Researcher: An exposed phenylalanine, with a leucine beside it, marks this site on a class IC di-heme cytochrome c from Betaproteobacteria. The binder is an 82-residue minibinder.

Target: MIRRFVVAAAALFAVAAQAVEDQALMQRGEEQVMGKCFLCHGATGDSSSPLYPKLAGQNEAYLLKQLRNFKSGERESSDMRKIVADMDDNDMRAAAHYFSHQEPSRGKSAYGEMRAIGEQIYKQGNAAKGLTPCRECHGETGTGSDVLPRIAGQHTLYIETQLTLFEERKRTNDNALMQDIAKRLTTDEIRAVAEFLRAL

Starting binder: MSERARLIVEALARDVAGLRELYDAVRAQGPVDPDGRRTLKAGRRAVQAAFAPHSHELDPDHPAVQEVVRRFREVLLQIVHA

A model of the two together, with the target as the first chain:
């Protein structure tokens, strides 16, 4: 009985310590975001501009990887390179933590038939082209996992631009996985998938 | 700072002031309820959408740019915590 109380007490202290660390990381993340990120990505990462991706609800490991890859040059962006230049790893972890805990948002679908074509590609792929269904990596509802990004609700221009950059090998921080997918899509198919994802 | 950049900063300053007024009006009704939260979210997103296309045209070290960004950040923190 005494050993069970000691183990229970140690578990409660560990939970309390983790909660304090999580709160501190969230507060540091908010400071980073309100100092560096919000003008482009929005205060919670729910960007209303198609020029800048939504980050709200994005997977924490994916966000941290991208920040590190912008800083190292493994992912190219003149805008993001300037932002990350004076962020240390703790700053990047905090920003990733903050955005990953924000509520994601959906866009409105403007094109019903285009969305239906995009849904088919997302769910079924294209066996004739050897195109694997997008949902096998990004999930049934486009939420991704770990270092695989959430793509549900994202701006169409961002999706189209990133798939084009993967195809052209101007973005290469994907272990060649997205390059292989992107080369099997036409411009019209990329637009269709992006339309489906915007409202997802 | 160029004339174009000055006009952008002035427009953003007006939009930020409008967002401040919107926040004050919502808060005057009492604690922020779900309708108030939706209204404030729409307002802050509209200002961000107006600013974002011009972000690369503004010198981040210019005092007038720093002031409008500071005012925007202040009202955003209040809205996010509302």
């Amino acid at each position: 009985m005494i050993r069970r109380f000691v183990v229970a007490a140690a578990a409660l202290f560990a939970v309390a310590a983790q909660a304090v660390e999580d709160q501190a990381l969230m507060q540091r993340g908010e400071e980073q975001v309100m100092g560096k990120c919000f003008l482009c990505h929005g205060a919670t990462g729910d960007s209303s501009s198609p020029l800048y991706p939504k980050l709200a609800g994005q997977n924490e490991a994916y966000l941290l990887k991208q920040l590190r890859n912008f800083k190292s040059g493994e992912r190219e962006s003149s805008d993001m390179r300037k932002i990350v230049a004076d962020m240390d790893d703790n700053d990047m972890r905090a920003a990733a933590h903050y955005f990953s805990h924000q509520e994601p948002s959906r866009g409105k679908s403007a094109y019903g038939e285009m969305r239906a074509i995009g849904e088919q590609i997302y769910k079924q792929g294209n066996a004739a082209k050897g195109l694997t269904p997008c949902r096998e990596c990004h999930g049934e509802t486009g939420t991704g996992s770990d270092v695989l990004p959430r793509i549900a609700g994202q701006h169409t221009l961002y999706i189209e631009t990133q798939l084009t950059l993967f195809e052209e090998r101007k973005r290469t921080n994907d272990n060649a996985l997205m390059q292989d997918i992107a080369k099997r899509l036409t411009t019209d198919e990329i637009r269709a998938v992006a339309e489906f994802l915007r409202a997802l | 700072m160029s004339e174009r950049a000055r006009l952008i900063v002035e427009a953003l300053a007006r939009d930020v002031a409008g967002l401040r007024e919107l926040y004050d009006a919502v808060r005057a009704q009492g604690p922020v309820d779900p309708d108030g939260r939706r209204t404030l979210k729409a307002g802050r997103r509209a200002v961000q959408a107006a600013f974002a296309p011009h972000s690369h045209e503004l010198d981040p070290d210019h005092p007038a740019v720093q002031e409008v960004v500071r005012r925007f950040r202040e009202v955003l923190l209040q809205i996010v915590h509302a």

How do they meet?

Modeller: Every structure and outcome here is computed, and none is measured. The binder's second helix, including positions 41 to 56, lies against target Leu39, Cys40 and the following loop. Its third helix, including positions 69 to 81, covers target Glu30, Met34 and Phe38. Each mutant is compared with the working design, the best so far, and only improvements are kept.

Researcher: Does isoleucine in place of Ser55 make a better binder?

Modeller: Yes, a far better one by prediction, and it becomes the working design. Serine only grazes target Cys40 and Tyr52, whereas isoleucine rests against both and Leu39, probably burying more nonpolar surface. Binder His56 also gains a hydrogen bond to target Asp79.

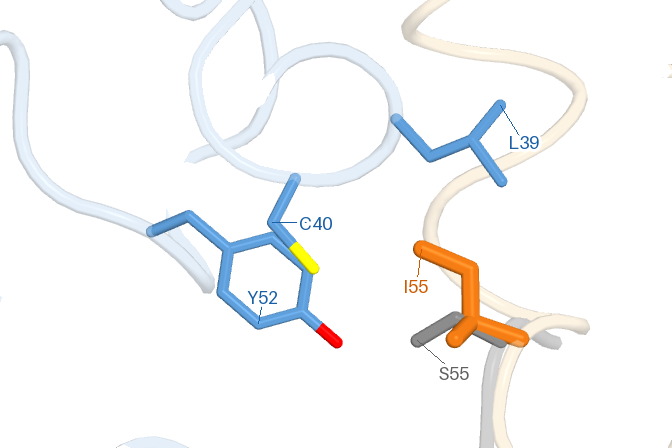
Isoleucine (orange) in place of Ser55 (gray), with target Leu39, Cys40 and Tyr52 (blue). Each close-up shows one of several predicted models, with close polar atoms joined by dashes; the text follows the consensus of the predictions, so the two can differ.

Researcher: How do valines in place of Gln48 and Leu76 alter the interaction?

Modeller: The predicted interaction is greatly diminished, with no reliable pose. Glutamine hydrogen-bonds to the backbone of target Leu39, Cys40 and Ser48, which valine's side chain cannot do, and leucine touches target Phe38 and Ala43. Either mutation could contribute.

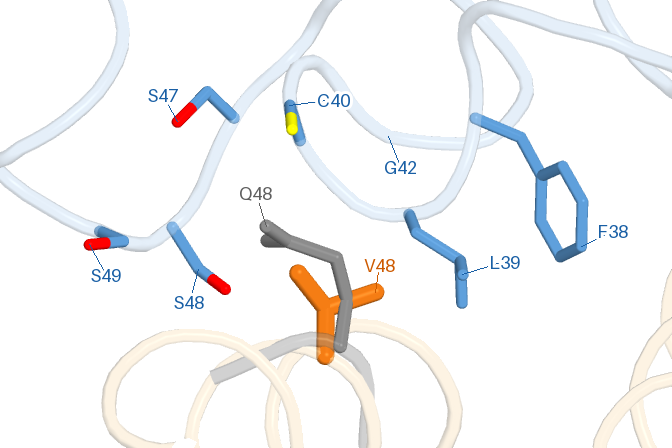
Valine in place of Gln48, overlaid on the earlier pose, with target Leu39, Cys40 and Ser48.

Researcher: How would methionine in place of Arg44 change binding?

Modeller: It is predicted to weaken it. Arginine makes a hydrogen bond to target Thr44 and a salt bridge with Asp46, and uncharged methionine finds no lasting contact in exchange.

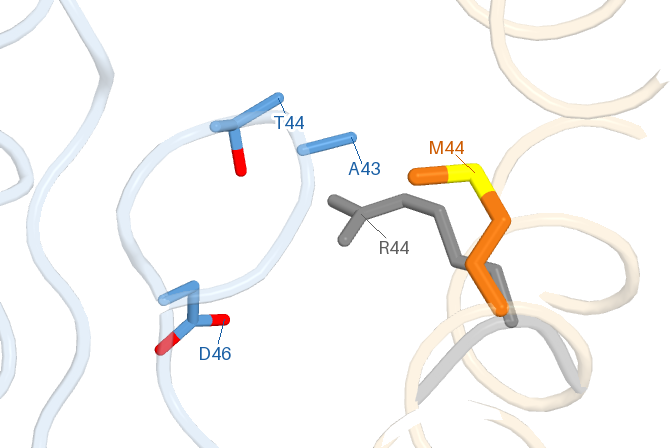
Methionine in place of Arg44, with target Thr44 and Asp46.

Researcher: Where does threonine in place of Arg45 land?

Modeller: Below the working design in predicted binding. A backbone hydrogen bond to target Ser48 survives, but arginine's salt bridge with target Asp46 and its bonds to the Asp46 and Ser47 backbone disappear, apparently without compensation.

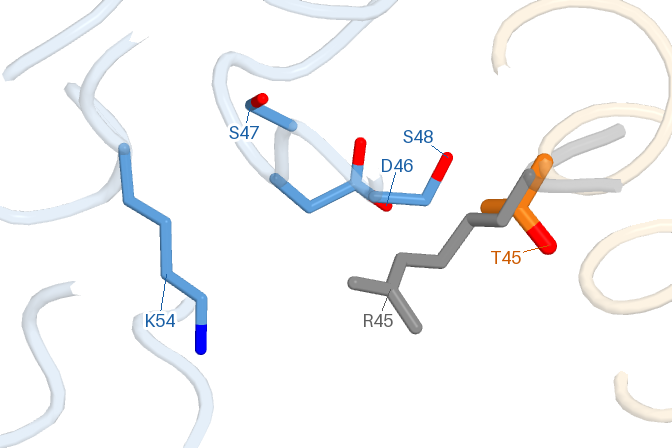
Threonine in place of Arg45, with target Asp46, Ser47 and Ser48.

Researcher: Does binding improve with serines in place of Pro53 and Leu76?

Modeller: Yes, predicted binding improves, and both carry forward. Position 53 loses a faint contact with target Leu51, and position 76 loosens against Phe38 and Ala43. Meanwhile binder Arg44 settles against target Ala43, and binder Val80 against target Thr44. The helices may seat better, but neither serine can be credited alone.

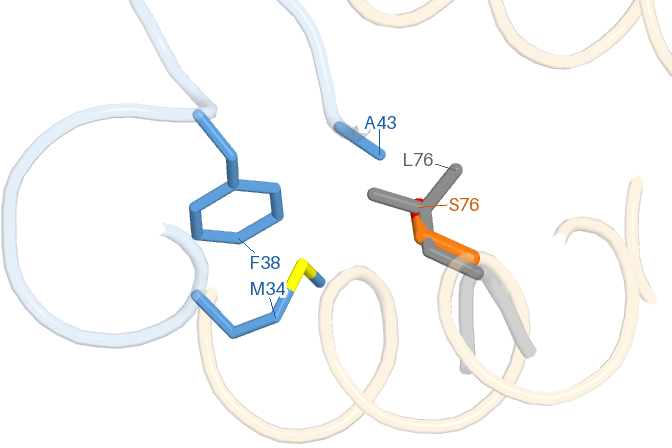
Serine in place of Leu76, with target Met34, Phe38 and Ala43.

Researcher: Does methionine in place of Phe51, with asparagine in place of His56, help or hurt?

Modeller: It hurts predicted binding. Methionine still meets target Leu39, but the shorter asparagine loses histidine's hydrogen bond to target Asp79. That loss or the missing phenyl ring could be responsible.

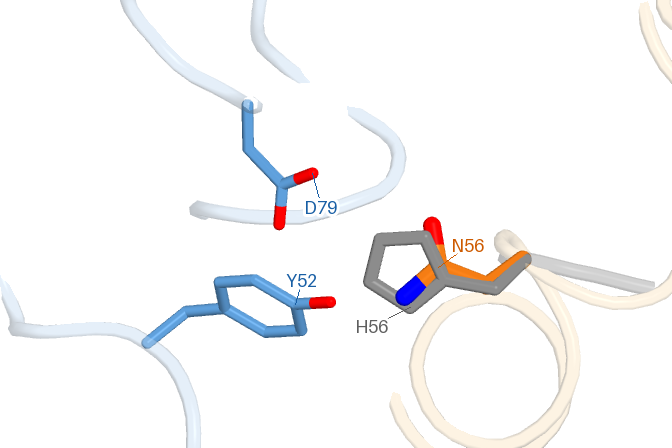
Asparagine in place of His56, with target Tyr52 and Asp79.

Researcher: Is the binder better with histidine in place of Ala49?

Modeller: No, the two are predicted to be on par, so alanine stays. Histidine keeps the contact with target Ser48, adds a backbone hydrogen bond there and reaches target Ser49, yet these additions bring no evident benefit.

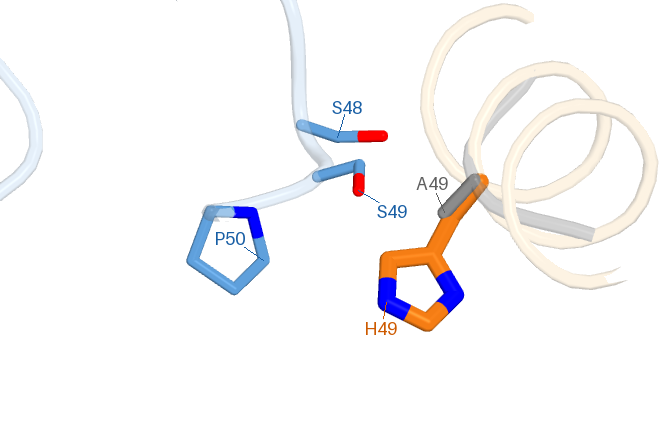
Histidine in place of Ala49, with target Ser48, Ser49 and Pro50.

Researcher: What do asparagine in place of His56 and threonine in place of Leu77 do to the interaction?

Modeller: The computed interaction is sharply diminished. The bond to target Asp79 goes again, and threonine hardly reaches target Glu30 and Met34, where leucine fits closely. The drop exceeds that of the earlier Asn56 mutant, which suggests a role for Leu77 without isolating it.

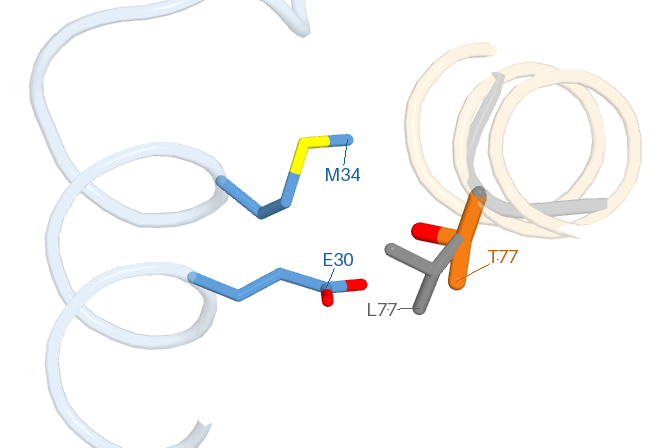
Threonine in place of Leu77, with target Glu30 and Met34.

Researcher: How would leucine in place of Phe51 affect binding?

Modeller: It is expected to weaken it. Leucine only brushes target Leu39, and binder Ile55 loses contact with target Cys40. The larger ring probably fills this space better and supports the neighbouring packing.

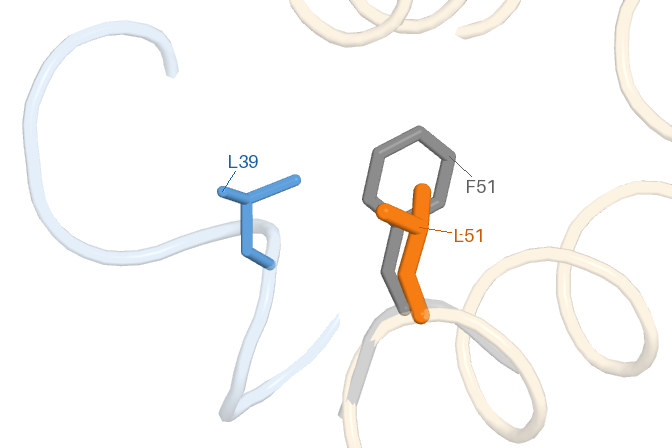
Leucine in place of Phe51, with target Leu39.

Researcher: Where does serine in place of Ala49, with methionine in place of Arg73, rank?

Modeller: Below the working design, by prediction. Serine sits more loosely on target Ser48 than alanine does. Methionine keeps arginine's contacts with target Met34 and Phe38 but lacks its charge and its hydrogen bond to the Met34 backbone. The two effects cannot be separated here.

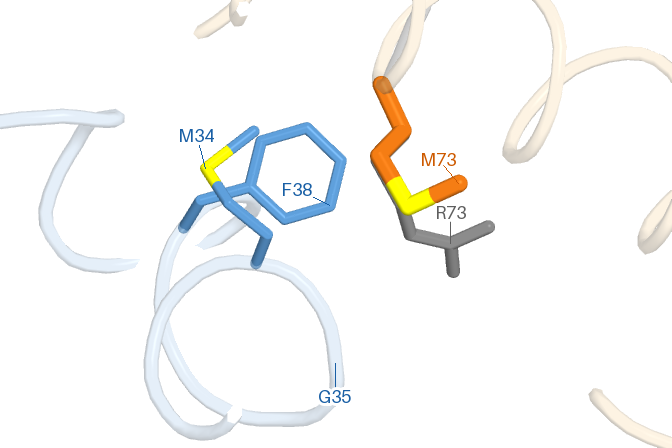
Methionine in place of Arg73, with target Met34 and Phe38.

Researcher: Is binding improved by lysine in place of Ala52 and glutamate in place of Ile55?

Modeller: No, predicted binding declines steeply, and no dependable pose emerges. In the working design, alanine lies against target Tyr52, and isoleucine against Leu39 and Cys40. Burying two charges on that largely nonpolar surface is probably costly.

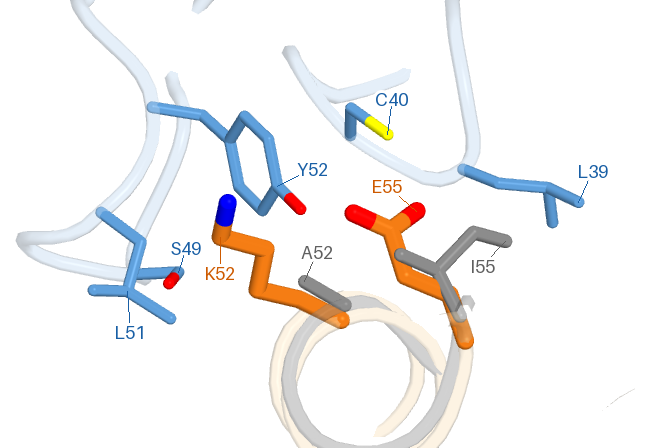
Lysine and glutamate in place of Ala52 and Ile55, overlaid on the earlier pose, with target Leu39, Cys40 and Tyr52.

Researcher: How do you rate tyrosine in place of Arg44, with glycine in place of Arg45?

Modeller: The pair helps predicted binding and joins the working design. Tyrosine keeps the contact with target Ala43 and adds a hydrogen bond to its backbone, while binder Ser76 closes on target Phe38. Glycine scarcely meets target Ser48, and both arginine salt bridges to Asp46 vanish. Since the earlier replacements of each arginine fare worse, this pair may offer a compensating fit that they lack, though the contacts explain it only partly.

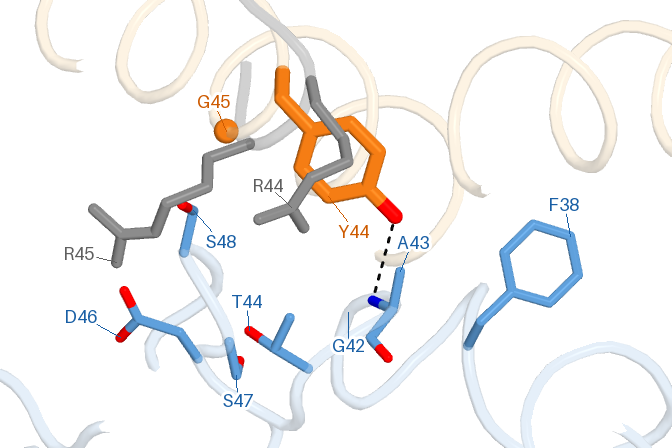
Tyrosine and glycine in place of Arg44 and Arg45, with target Ala43, Asp46 and Ser48.

Researcher: Do leucine in place of Phe72 and isoleucine in place of Ser76 make a better binder?

Modeller: No, a far poorer one is predicted. Position 72 keeps target Phe38 but loses Leu39. Isoleucine adds contact with target Met34, yet binder Tyr44 loses its hydrogen bond and binder Ile55 leaves target Cys40. Redistributing bulk along the third helix may unseat the second.

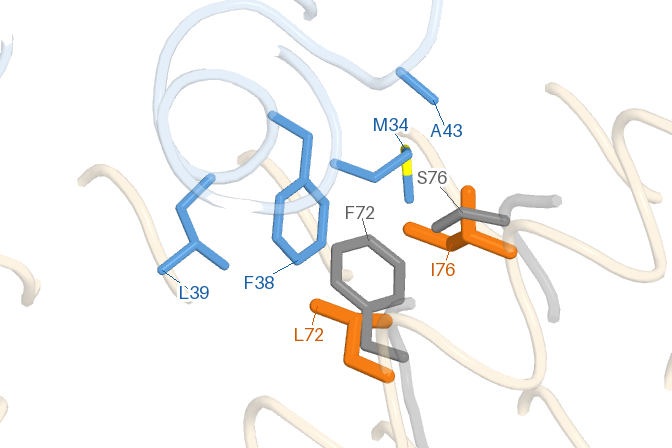
Leucine and isoleucine in place of Phe72 and Ser76, with target Met34, Phe38 and Leu39.

Researcher: How does lysine in place of Arg73 alter the interaction?

Modeller: It leaves the modelled interaction about the same, so arginine stays. Lysine's long chain still lies along target Met34 and Phe38. The hydrogen bond to the Met34 backbone disappears, so that bond seems to matter little.

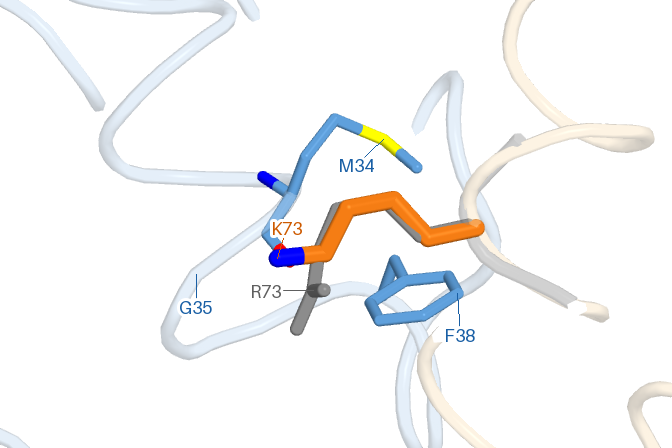
Lysine in place of Arg73, with target Met34 and Phe38.

Researcher: How would arginine in place of Lys41 and alanine in place of Gln48 change binding?

Modeller: They are predicted to weaken it. Arginine fails to keep lysine's salt bridge with target Asp46, and alanine cannot make glutamine's bonds to the backbone of target Leu39, Cys40 and Ser48. Both losses plausibly count.

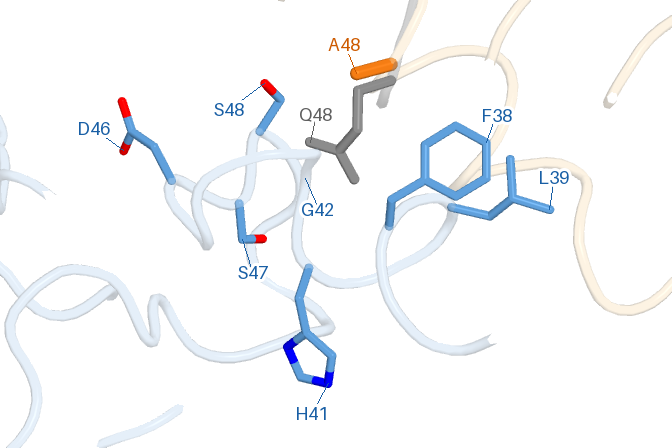
Alanine in place of Gln48, with target Leu39, Gly42 and Ser48.

Researcher: Where does tyrosine in place of Arg73, with arginine in place of Leu77, land?

Modeller: Far below the working design in computed binding. Tyrosine keeps the contacts with target Met34 and Phe38 without the backbone bond. The new arginine still touches Met34 and trades leucine's packing against target Glu30 for a salt bridge. These contacts do not explain so large a drop.

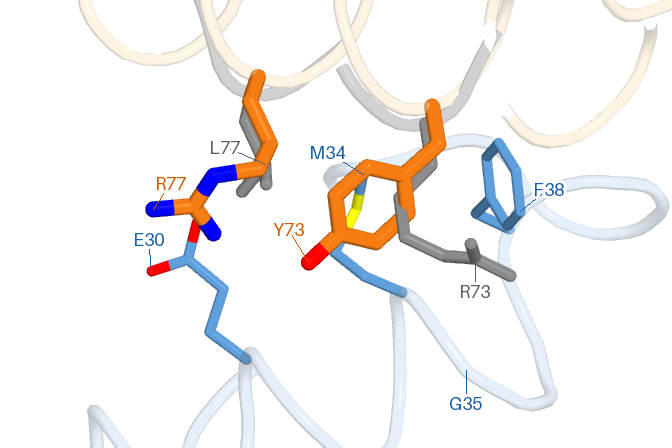
Tyrosine and arginine in place of Arg73 and Leu77, with target Glu30, Met34 and Phe38.

Researcher: Does glutamate in place of Ile55, by itself, improve binding?

Modeller: No, predicted binding declines. Glutamate keeps contact with target Cys40 but loses Leu39. As with serine, a polar side chain appears to suit this patch less well than isoleucine.

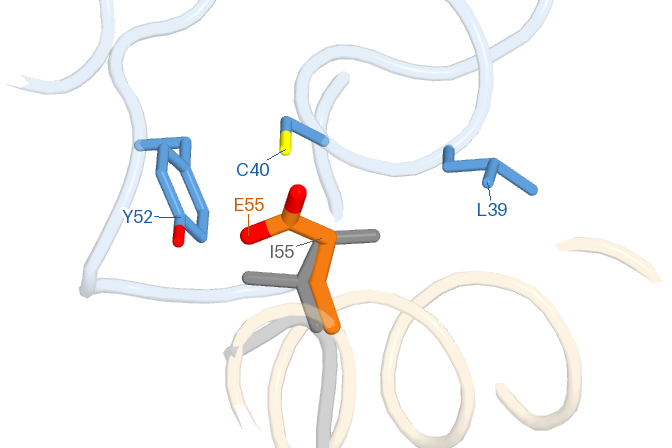
Glutamate in place of Ile55, with target Leu39, Cys40 and Tyr52.

Researcher: Is leucine in place of Ala52, with isoleucine in place of Ser76, helpful, harmful or neutral?

Modeller: Very harmful to predicted binding. Leucine reaches target Cys40 as well as Tyr52, and isoleucine reaches target Met34 and Ala43 as well as Phe38. However, binder Gln48, Ala49 and Ile55 lose their packing against target Gly42, Ser48 and Cys40, respectively. The added bulk may displace these neighbours.

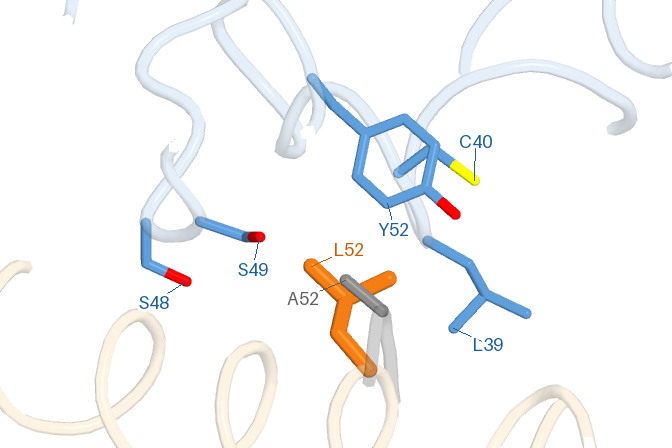
Leucine in place of Ala52, with target Cys40 and Tyr52.

Researcher: Which design is best overall?

Modeller: The one carrying Tyr44, Gly45, Ser53, Ile55 and Ser76. It is predicted to bind far better than the start, with a confidently modelled interface.

Final binder: MSERARLIVEALARDVAGLRELYDAVRAQGPVDPDGRRTLKAGYGAVQAAFASHIHELDPDHPAVQEVVRRFREVSLQIVHA

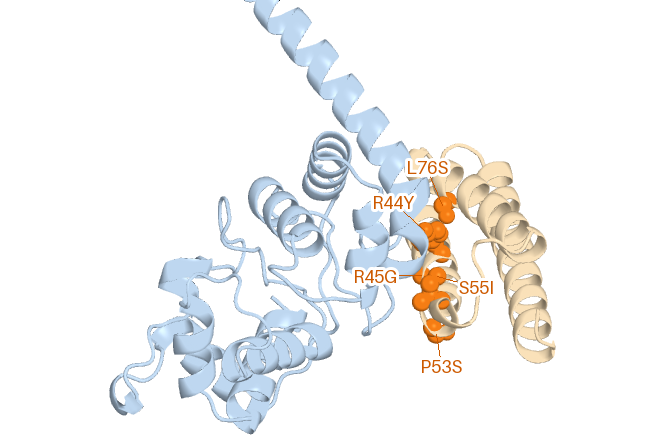
The final complex, with the target pale blue, the binder pale orange and side chains that differ from the start as orange spheres.

Researcher: What does this target want from a binder?

Modeller: The predictions favor nonpolar cover for target Met34, Phe38, Leu39 and Cys40. Single mutations support an aromatic ring at binder position 51 and isoleucine at 55, while support for Phe72 and Leu77 comes only from paired mutations. At 73, arginine and lysine serve about equally.

Around that core, they favor binder Gln48 bonding to the target backbone, His56 to target Asp79 and Lys41 pairing with target Asp46, again on paired evidence. Beside the target loop, binder Tyr44 with Gly45 outranks two arginines, although methionine at 44 or threonine at 45 alone falls below arginine.

They also favor keeping binder positions 52 and 76 small, judging from paired mutations. The changes to avoid are negative charge at 55, short nonpolar side chains at 48, and bulk that gains contacts at its neighbours' expense.